# Reading a nanobody interface with a rubredoxin-like protein

The starting design is a 119-residue nanobody that has no reliably predicted way of sitting on its target, a rubredoxin-like domain-containing protein from Alphaproteobacteria. Every structure and binding outcome described here is computed rather than measured.

Target sequence: MAWFLNHYHCGDCGTDWDDEWSCMCNDECPECGARHMSPVDSDDLTYLIEGKGGVFSVLYSPENAEHYPKYIKMAEFTSEHAAELYVEVVLRPQAA

Starting design: EVQLLESGGGEVQPGGSLRLSCAASGFTFSHIPMSWYRQAPGKQREWVSHINRRGNAYYAESVKGRFTISRDNAKNTLYLQMSSLRAEDTAVYYCARRIYYKYVGDAVWGQGTLVTVKP

In silico complex, binder last:
């Protein structure tokens, strides 16, 4: 089961917000209360890239019973782009 | 500027309780999911609990049933109610938020508050 970062935009008041869910769920606008807002985009956080001091660590969250990710480090890179390619070209196709 | 200020730590006997607070400023607190982490001396930082902006709560197995995360969006404050404390809960506790660009994230931390569980 995947954990998502969902990106939202309110068409009524123009507010943008993010939230984390175990689905690409609808949410309501935190400013004006407009309901049933679908995500305009979602990121699957099974993999997460964390950058610190010029090092980009690729983190992996196996499925957990509570649907919150628990990350383990898979690899390190000195380029964000290289880390992104590793996730998108190597890891995600193998896990699908 | 973003600031996270933890408080409420202290010494407590096994089986005791503490309530930690995290005062947040410099961002719209009600729009952001928040987490608690802890780091015992000589160990790696570990995740403790998470709460999304709507109040849905999640816990590490080691604290489930003993700790309760909550938030008061009107006061820009995150809480961790700790009960049935054990020696292994001794750690510096941090509140945190993560800033994302897609699945690339960086954590913003407070300075931490020390919890010591002593016999």
């Amino acid at each position: 089961m995947a954990w998502f970062l969902n990106h939202y935009h309110c068409g009524d008041c123009g507010t943008d917000w993010d939230d984390e869910w175990s689905c690409m769920c609808n949410d309501e606008c935190p400013e004006c209360g407009a309901r049933h807002m679908s995500p305009v985009d979602s990121d699957d956080l099974t993999y997460l890239i964390e950058g610190k001091g010029g090092v980009f660590s690729v983190l992996y969250s196996p499925e957990n019973a509570e649907h919150y990710p628990k990350y383990i480090k898979m690899a390190e890179f000195t380029s964000e782009h290289a880390a992104e390619l590793y996730v998108e070209v190597v890891l995600r196709p193998q896990a699908a | 500027e973003v600031q996270l200020l933890e408080s409420g730590g202290g010494e407590v006997q096994p089986g005791g309780s503490l309530r930690l607070s995290c005062a947040a400023s410099g961002f719209t607190f009600s729009h952001i999911p928040m987490s608690w982490y802890r780091q015992a001396p000589g160990k790696q930082r570990e995740w403790v609990s998470h709460i999304n902006r709507r109040g849905n709560a999640y816990y590490a197995e080691s604290v489930k049933g003993r700790f309760t995360i909550s938030r008061d969006n009107a006061k820009n404050t995150l809480y961790l109610q700790m009960s049935s404390l054990r020696a292994e809960d001794t750690a510096v506790y941090y509140c945190a938020r993560r800033i994302y660009y897609k699945y690339v994230g960086d954590a913003v931390w407070g300075q931490g508050t020390l919890v010591t569980v002593k016999p």

Residues are numbered sequentially along each chain, not by an antibody scheme. All mutations are in the binder, whose binding loops are CDR1, CDR2 and CDR3.

## 1. Asn52Val

What happens when valine replaces a polar asparagine in CDR2?

Result: The mutation is predicted to be advantageous and is carried forward. The binder now takes a defined position, with Val52 just grazing target Trp3, Asp19 and Glu20. Such light contacts do not explain the gain by themselves.

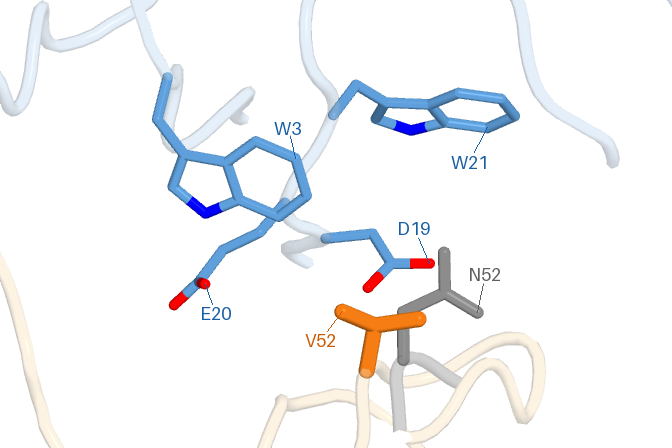
Asn52Val near target Trp3, Asp19, Glu20 and Trp21, with the old side chain gray, the new one orange and target residues blue. Dashes in these pictures mark polar contacts in a single prediction; the text counts only contacts that most of the models share.

## 2. His50Trp

How does a larger ring fare at position 50 of CDR2?

Result: Tryptophan is predicted to destabilize the complex greatly. His50 hydrogen-bonds to and rests against target Glu20 and Tyr68, whereas the mutant cannot be placed reliably. Tryptophan may be too bulky for this polar niche.

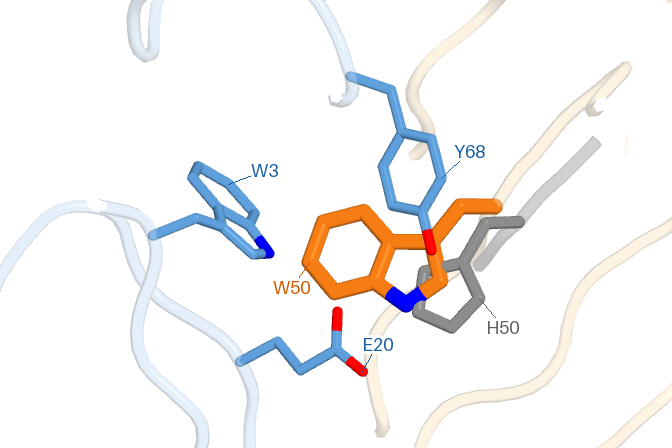
His50Trp beside target Trp3, Glu20 and Tyr68.

## 3. Arg54Ile

What if a CDR2 arginine becomes a hydrophobic isoleucine?

Result: The change is predicted to be damaging. Arg54 forms a salt bridge and a backbone hydrogen bond with target Asp19, bonds to the backbone of Glu20 and lies against Trp21. Isoleucine cannot supply the charge, and the binder's placement becomes uncertain.

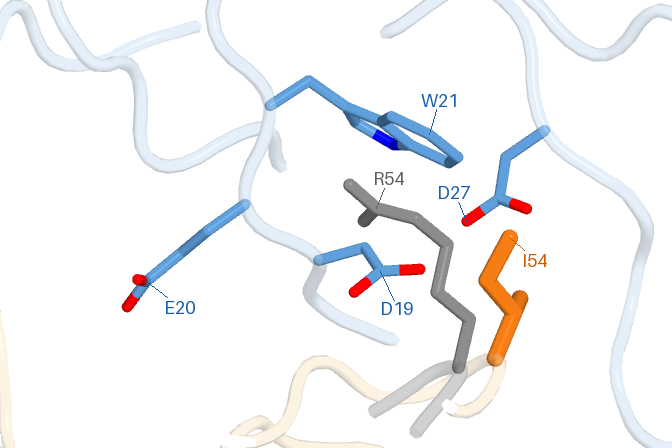
Arg54Ile with target Asp19, Glu20, Trp21 and Asp27.

## 4. His31Glu

Does a negative charge suit CDR1?

Result: Glutamate is predicted to be severely damaging. His31 hydrogen-bonds to target Glu31 and the backbone of Asp16, nestles against Trp17 and Pro30, and pairs backbones with Asp18. The mutant has no dependable orientation, plausibly because these acidic neighbors repel it.

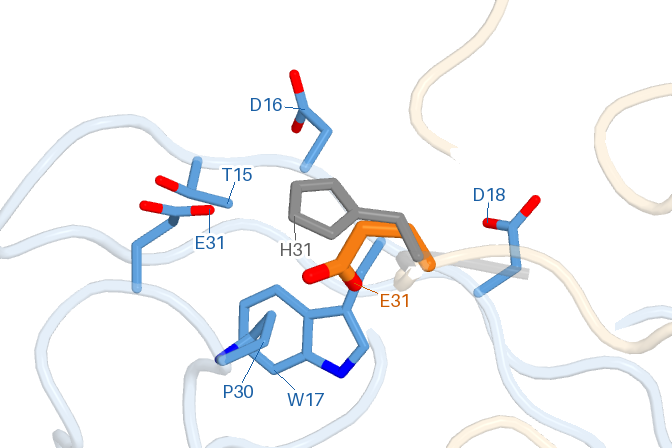
His31Glu, overlaid on the earlier design's pose, near target Asp16, Trp17, Pro30 and Glu31.

## 5. Arg53Trp

Can tryptophan stand in for arginine at position 53 of CDR2?

Result: This mutation is predicted to destabilize the complex. Arg53 makes salt bridges to target Asp19 and Asp27 while leaning on Trp17. No convincing arrangement emerges with tryptophan, suggesting that aromatic surface cannot replace those charge pairs.

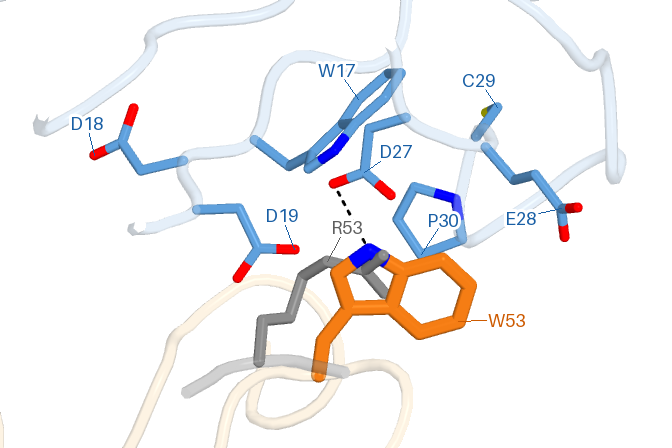
Arg53Trp among target Trp17, Asp19, Asp27 and Pro30.

## 6. His31Tyr

What about a neutral aromatic side chain at position 31?

Result: Tyrosine is predicted to be damaging, and it leaves the binding geometry unresolved. It can donate a hydrogen bond, but may be too long to reproduce histidine's links to target Asp16 and Glu31.

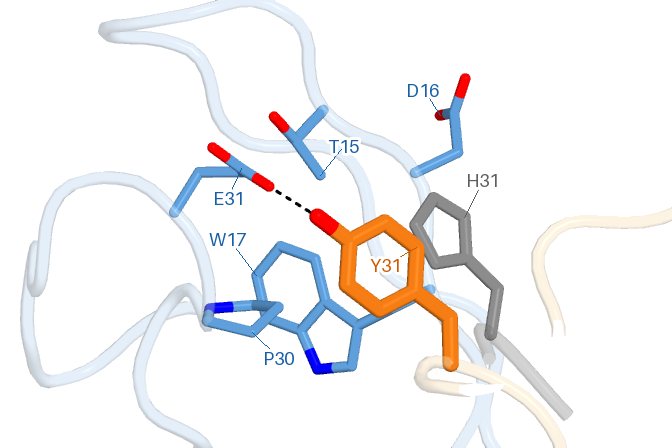
His31Tyr near target Asp16, Trp17, Pro30 and Glu31.

## 7. Val104Ser

How does a small polar residue do at position 104 of CDR3?

Result: Serine is predicted to destabilize the complex. Val104 fits against target Ile49 and Glu80, which serine hardly reaches. Lost nonpolar contact is the likely cost.

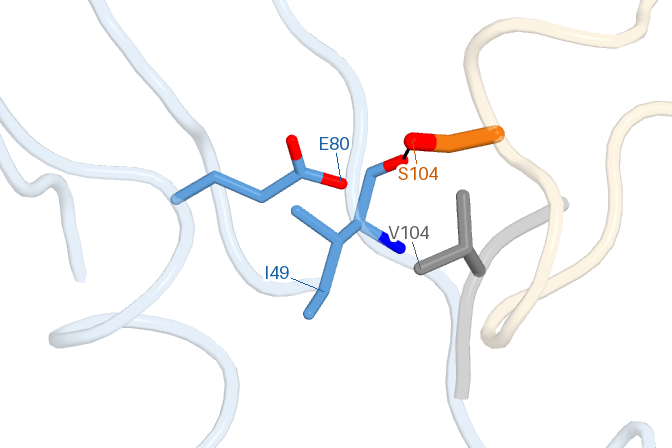
Val104Ser beside target Ile49 and Glu80, with the old binder overlaid on the new pose.

## 8. Gly105Arg

What follows when a CDR3 glycine becomes a long, positive arginine?

Result: The mutation is predicted to stabilize the complex greatly, and it joins Asn52Val in the best design so far. Glycine offers only a backbone hydrogen bond to target Ile49. Arginine keeps it, lies along target Leu48 and Glu50, and forms a salt bridge with Glu50, apparently using both its hydrocarbon stem and its charged tip. Elsewhere, binder His31 gains packing against target Glu31, and binder Tyr103 against target Val87.

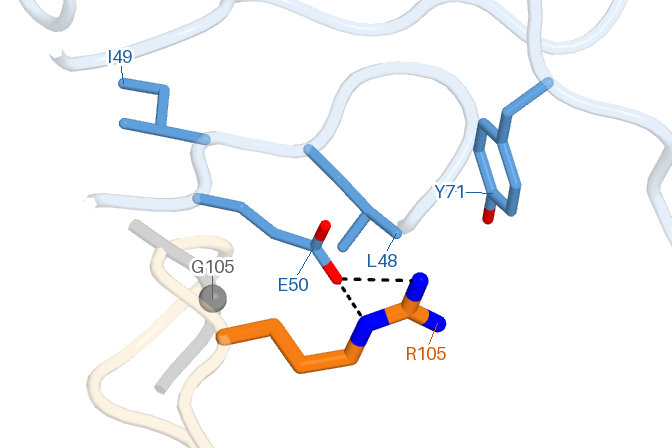
Gly105Arg with target Leu48, Ile49, Glu50 and Tyr71.

## 9. Tyr103Arg

What does arginine do at position 103 of the same loop?

Result: Here it is predicted to be highly damaging. Tyr103 contacts target Ile49, Val87 and Glu88 and hydrogen-bonds to Glu88. Arginine keeps the Val87 contact and a backbone bond to Ile49, and forms a salt bridge with Glu88, but loses the packing against Ile49. The ring's fit seems to matter more than charge pairing.

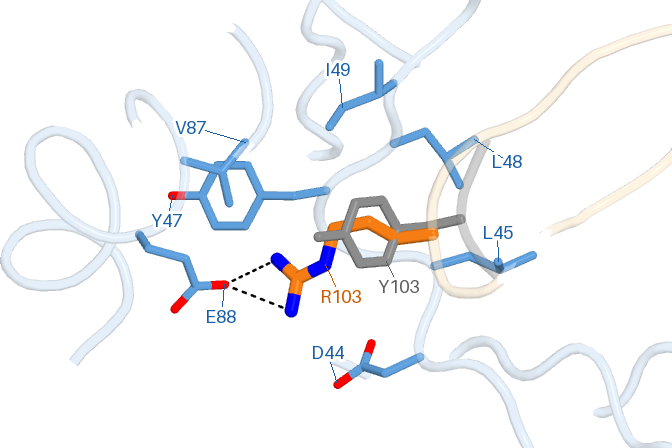
Tyr103Arg near target Ile49, Val87 and Glu88.

## 10. Arg54Ser

Does a short, polar serine serve at position 54?

Result: Strong destabilization is predicted, with no trustworthy placement of the binder. Like isoleucine, serine lacks the charge to pair with target Asp19, and it probably falls short of Trp21 as well.

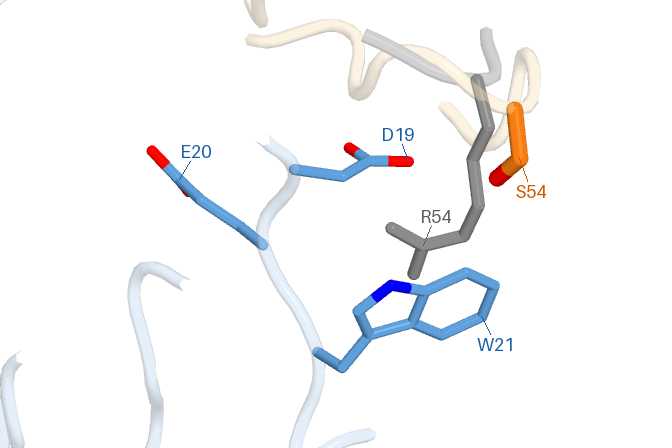
Arg54Ser beside target Asp19, Glu20 and Trp21.

## 11. Arg105Lys

Are lysine and arginine interchangeable at position 105?

Result: The swap is predicted to be damaging. Lysine preserves the salt bridge to target Glu50 and the backbone bond to Ile49, but not the packing along Leu48 and Glu50. Charge therefore appears to be only part of arginine's contribution.

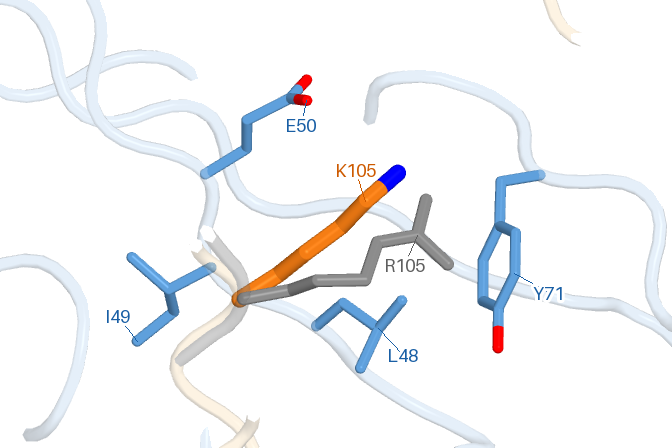
Arg105Lys with target Leu48, Ile49, Glu50 and Tyr71.

## 12. Tyr103Asn

What if a small amide replaces the ring at position 103?

Result: Asparagine is predicted to destabilize the complex severely. The backbone bond to target Ile49 survives, but the packing against Ile49, Val87 and Glu88 disappears, as does the hydrogen bond to Glu88. Binder His31 also loses its packing against target Glu31.

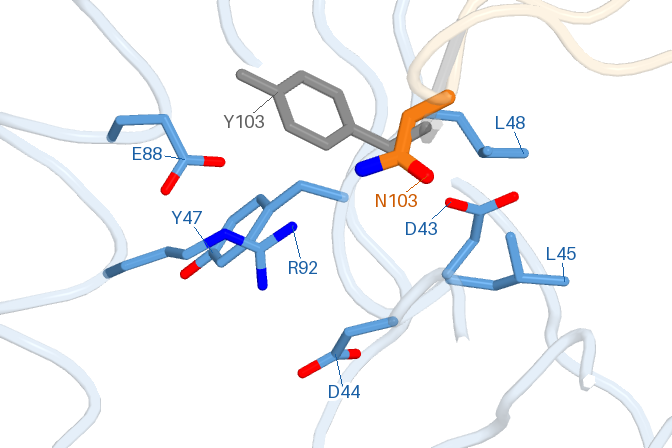
Tyr103Asn among target Asp44, Tyr47, Glu88 and Arg92.

## 13. Ile32Val

Does trimming one carbon from a CDR1 side chain matter?

Result: Valine is predicted to be advantageous, and this mutant becomes the best design so far. Both residues merely brush target Asp18, so the contacts leave the improvement unexplained.

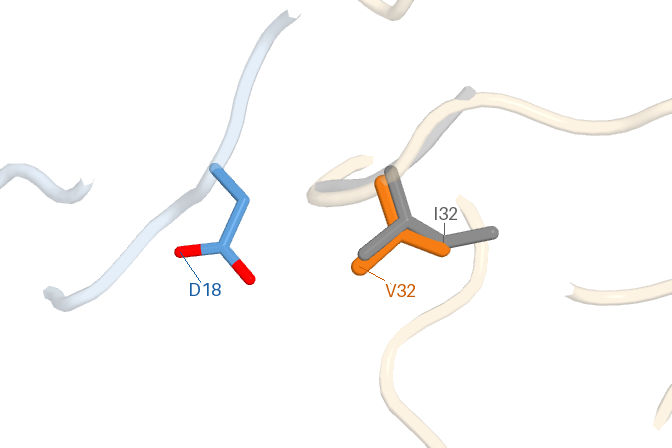
Ile32Val beside target Asp18.

## 14. Val104Trp

How does position 104 respond to a large aromatic residue?

Result: Tryptophan is predicted to be damaging. It retains valine's contacts with target Ile49 and Glu80 and adds Glu50 and Phe56, yet binder His31 no longer rests on target Pro30. The bulk may shift the binder, trading fit elsewhere for local contact.

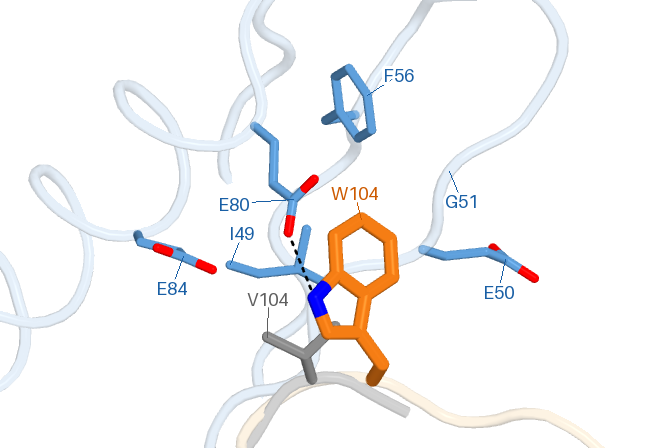
Val104Trp with target Ile49, Glu50, Phe56 and Glu80.

## 15. His31Leu

Can a purely hydrophobic side chain do the work of His31?

Result: Leucine is predicted to be very damaging. It still meets target Trp17 and Pro30, keeps the backbone pairing with Asp18 and adds Thr15, while binder Arg53 gains contact with target Pro30. Losing the hydrogen bonds to target Asp16 and Glu31 probably outweighs these additions.

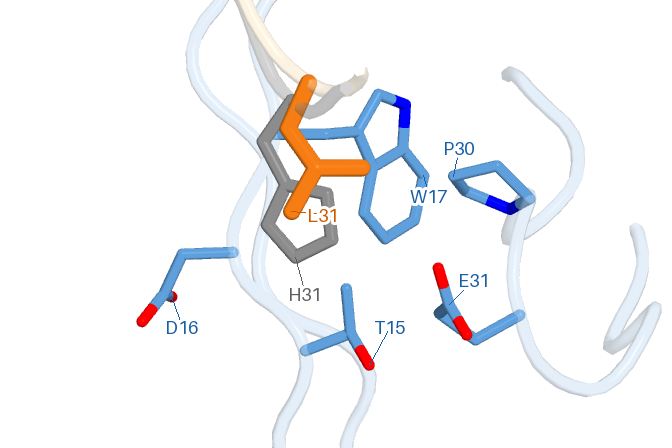
His31Leu near target Thr15, Asp16, Trp17, Pro30 and Glu31.

## 16. Tyr58Ile

What comes of exchanging a CDR2 tyrosine for branched isoleucine?

Result: The exchange is predicted to destabilize the complex sharply. Tyr58 spans target Trp3, His67 and Tyr68, but isoleucine reaches only Tyr68. This aromatic patch seems to need a broad ring.

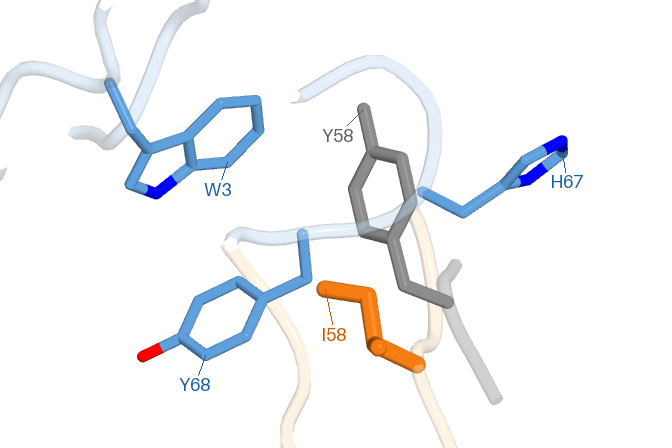
Tyr58Ile beside target Trp3, His67 and Tyr68.

## 17. His31Arg

Does a positive charge suit the acidic surroundings of position 31?

Result: Arginine is predicted to be damaging. It makes a salt bridge with target Glu31 but gives up histidine's contacts with Asp16, Trp17, Asp18 and Pro30. A charge pair apparently cannot repay the loss of that close fit.

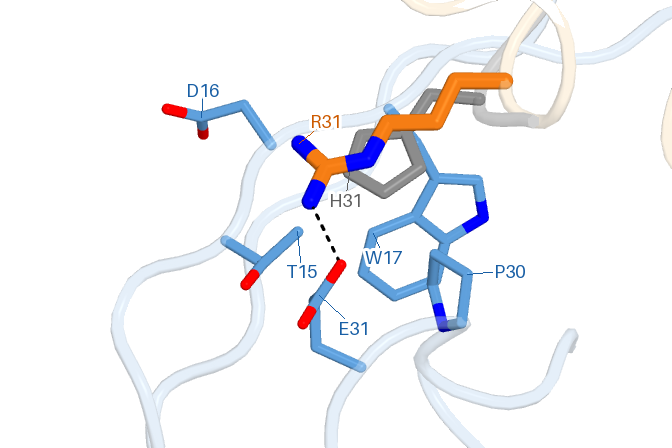
His31Arg near target Asp16, Trp17, Pro30 and Glu31.

## 18. Tyr103Asn

How does asparagine at position 103 fare now that the binder carries Val32?

Result: It is again predicted to destabilize the complex, though by a smaller margin. In this background Tyr103 already lacks its hydrogen bond to target Glu88. Asparagine keeps the backbone bond to target Ile49 and finds hydrogen bonds to Arg92 and the backbones of Asp44 and Tyr47. These seem insufficient to replace the ring's packing against Ile49, Val87 and Glu88.

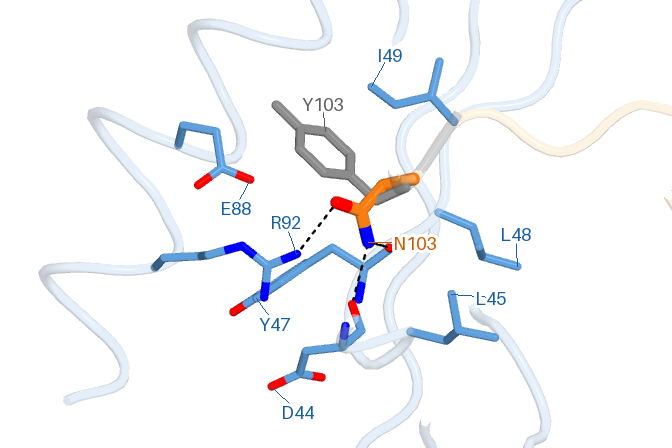
Tyr103Asn with target Asp44, Tyr47, Ile49, Glu88 and Arg92.

## What this target wants

The best design overall is Ile32Val/Asn52Val/Gly105Arg. It is predicted to form a much more stable complex than the starting design, and its interface is modelled with moderate confidence.

Final design: EVQLLESGGGEVQPGGSLRLSCAASGFTFSHVPMSWYRQAPGKQREWVSHIVRRGNAYYAESVKGRFTISRDNAKNTLYLQMSSLRAEDTAVYYCARRIYYKYVRDAVWGQGTLVTVKP

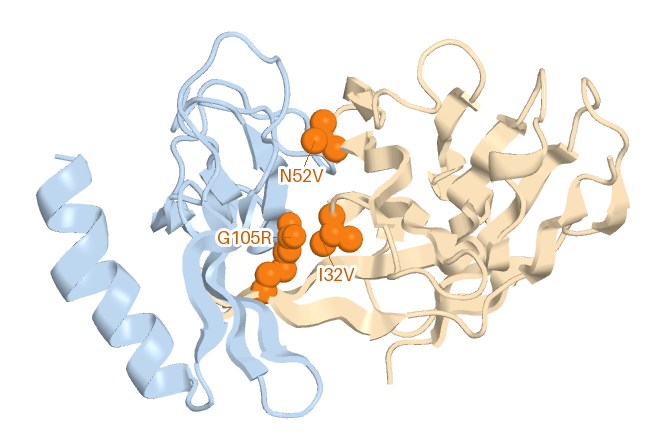
The whole final complex, with the target pale blue, the binder pale orange and the side chains that differ from the start as orange spheres.

The predictions favor positive charge that also fits closely against this acidic target. Binder Arg53 and Arg54 pair with target Asp19 while lying against tryptophans, and binder Arg105 pairs with target Glu50 while covering Leu48. Compact histidines are favored at binder positions 31 and 50, where they combine hydrogen bonding with packing.

Tyrosine is preferred at binder position 58, over the target's aromatic patch, and at 103, against target Ile49, Val87 and Glu88. Valine is the best residue tried at 32, 52 and 104, though contacts suggest a reason only at 104. Binder Pro33, Trp47, Arg98 and Tyr100 also line the interface, but alternatives there are untested.

The predictions argue against removing the interface arginines, placing an acid at 31, adding tryptophan's bulk at 50 or 104, shrinking 104 to serine, or giving up the ring at 58 or 103. An added salt bridge or extra contact is a poor trade here when it displaces existing packing or hydrogen bonds.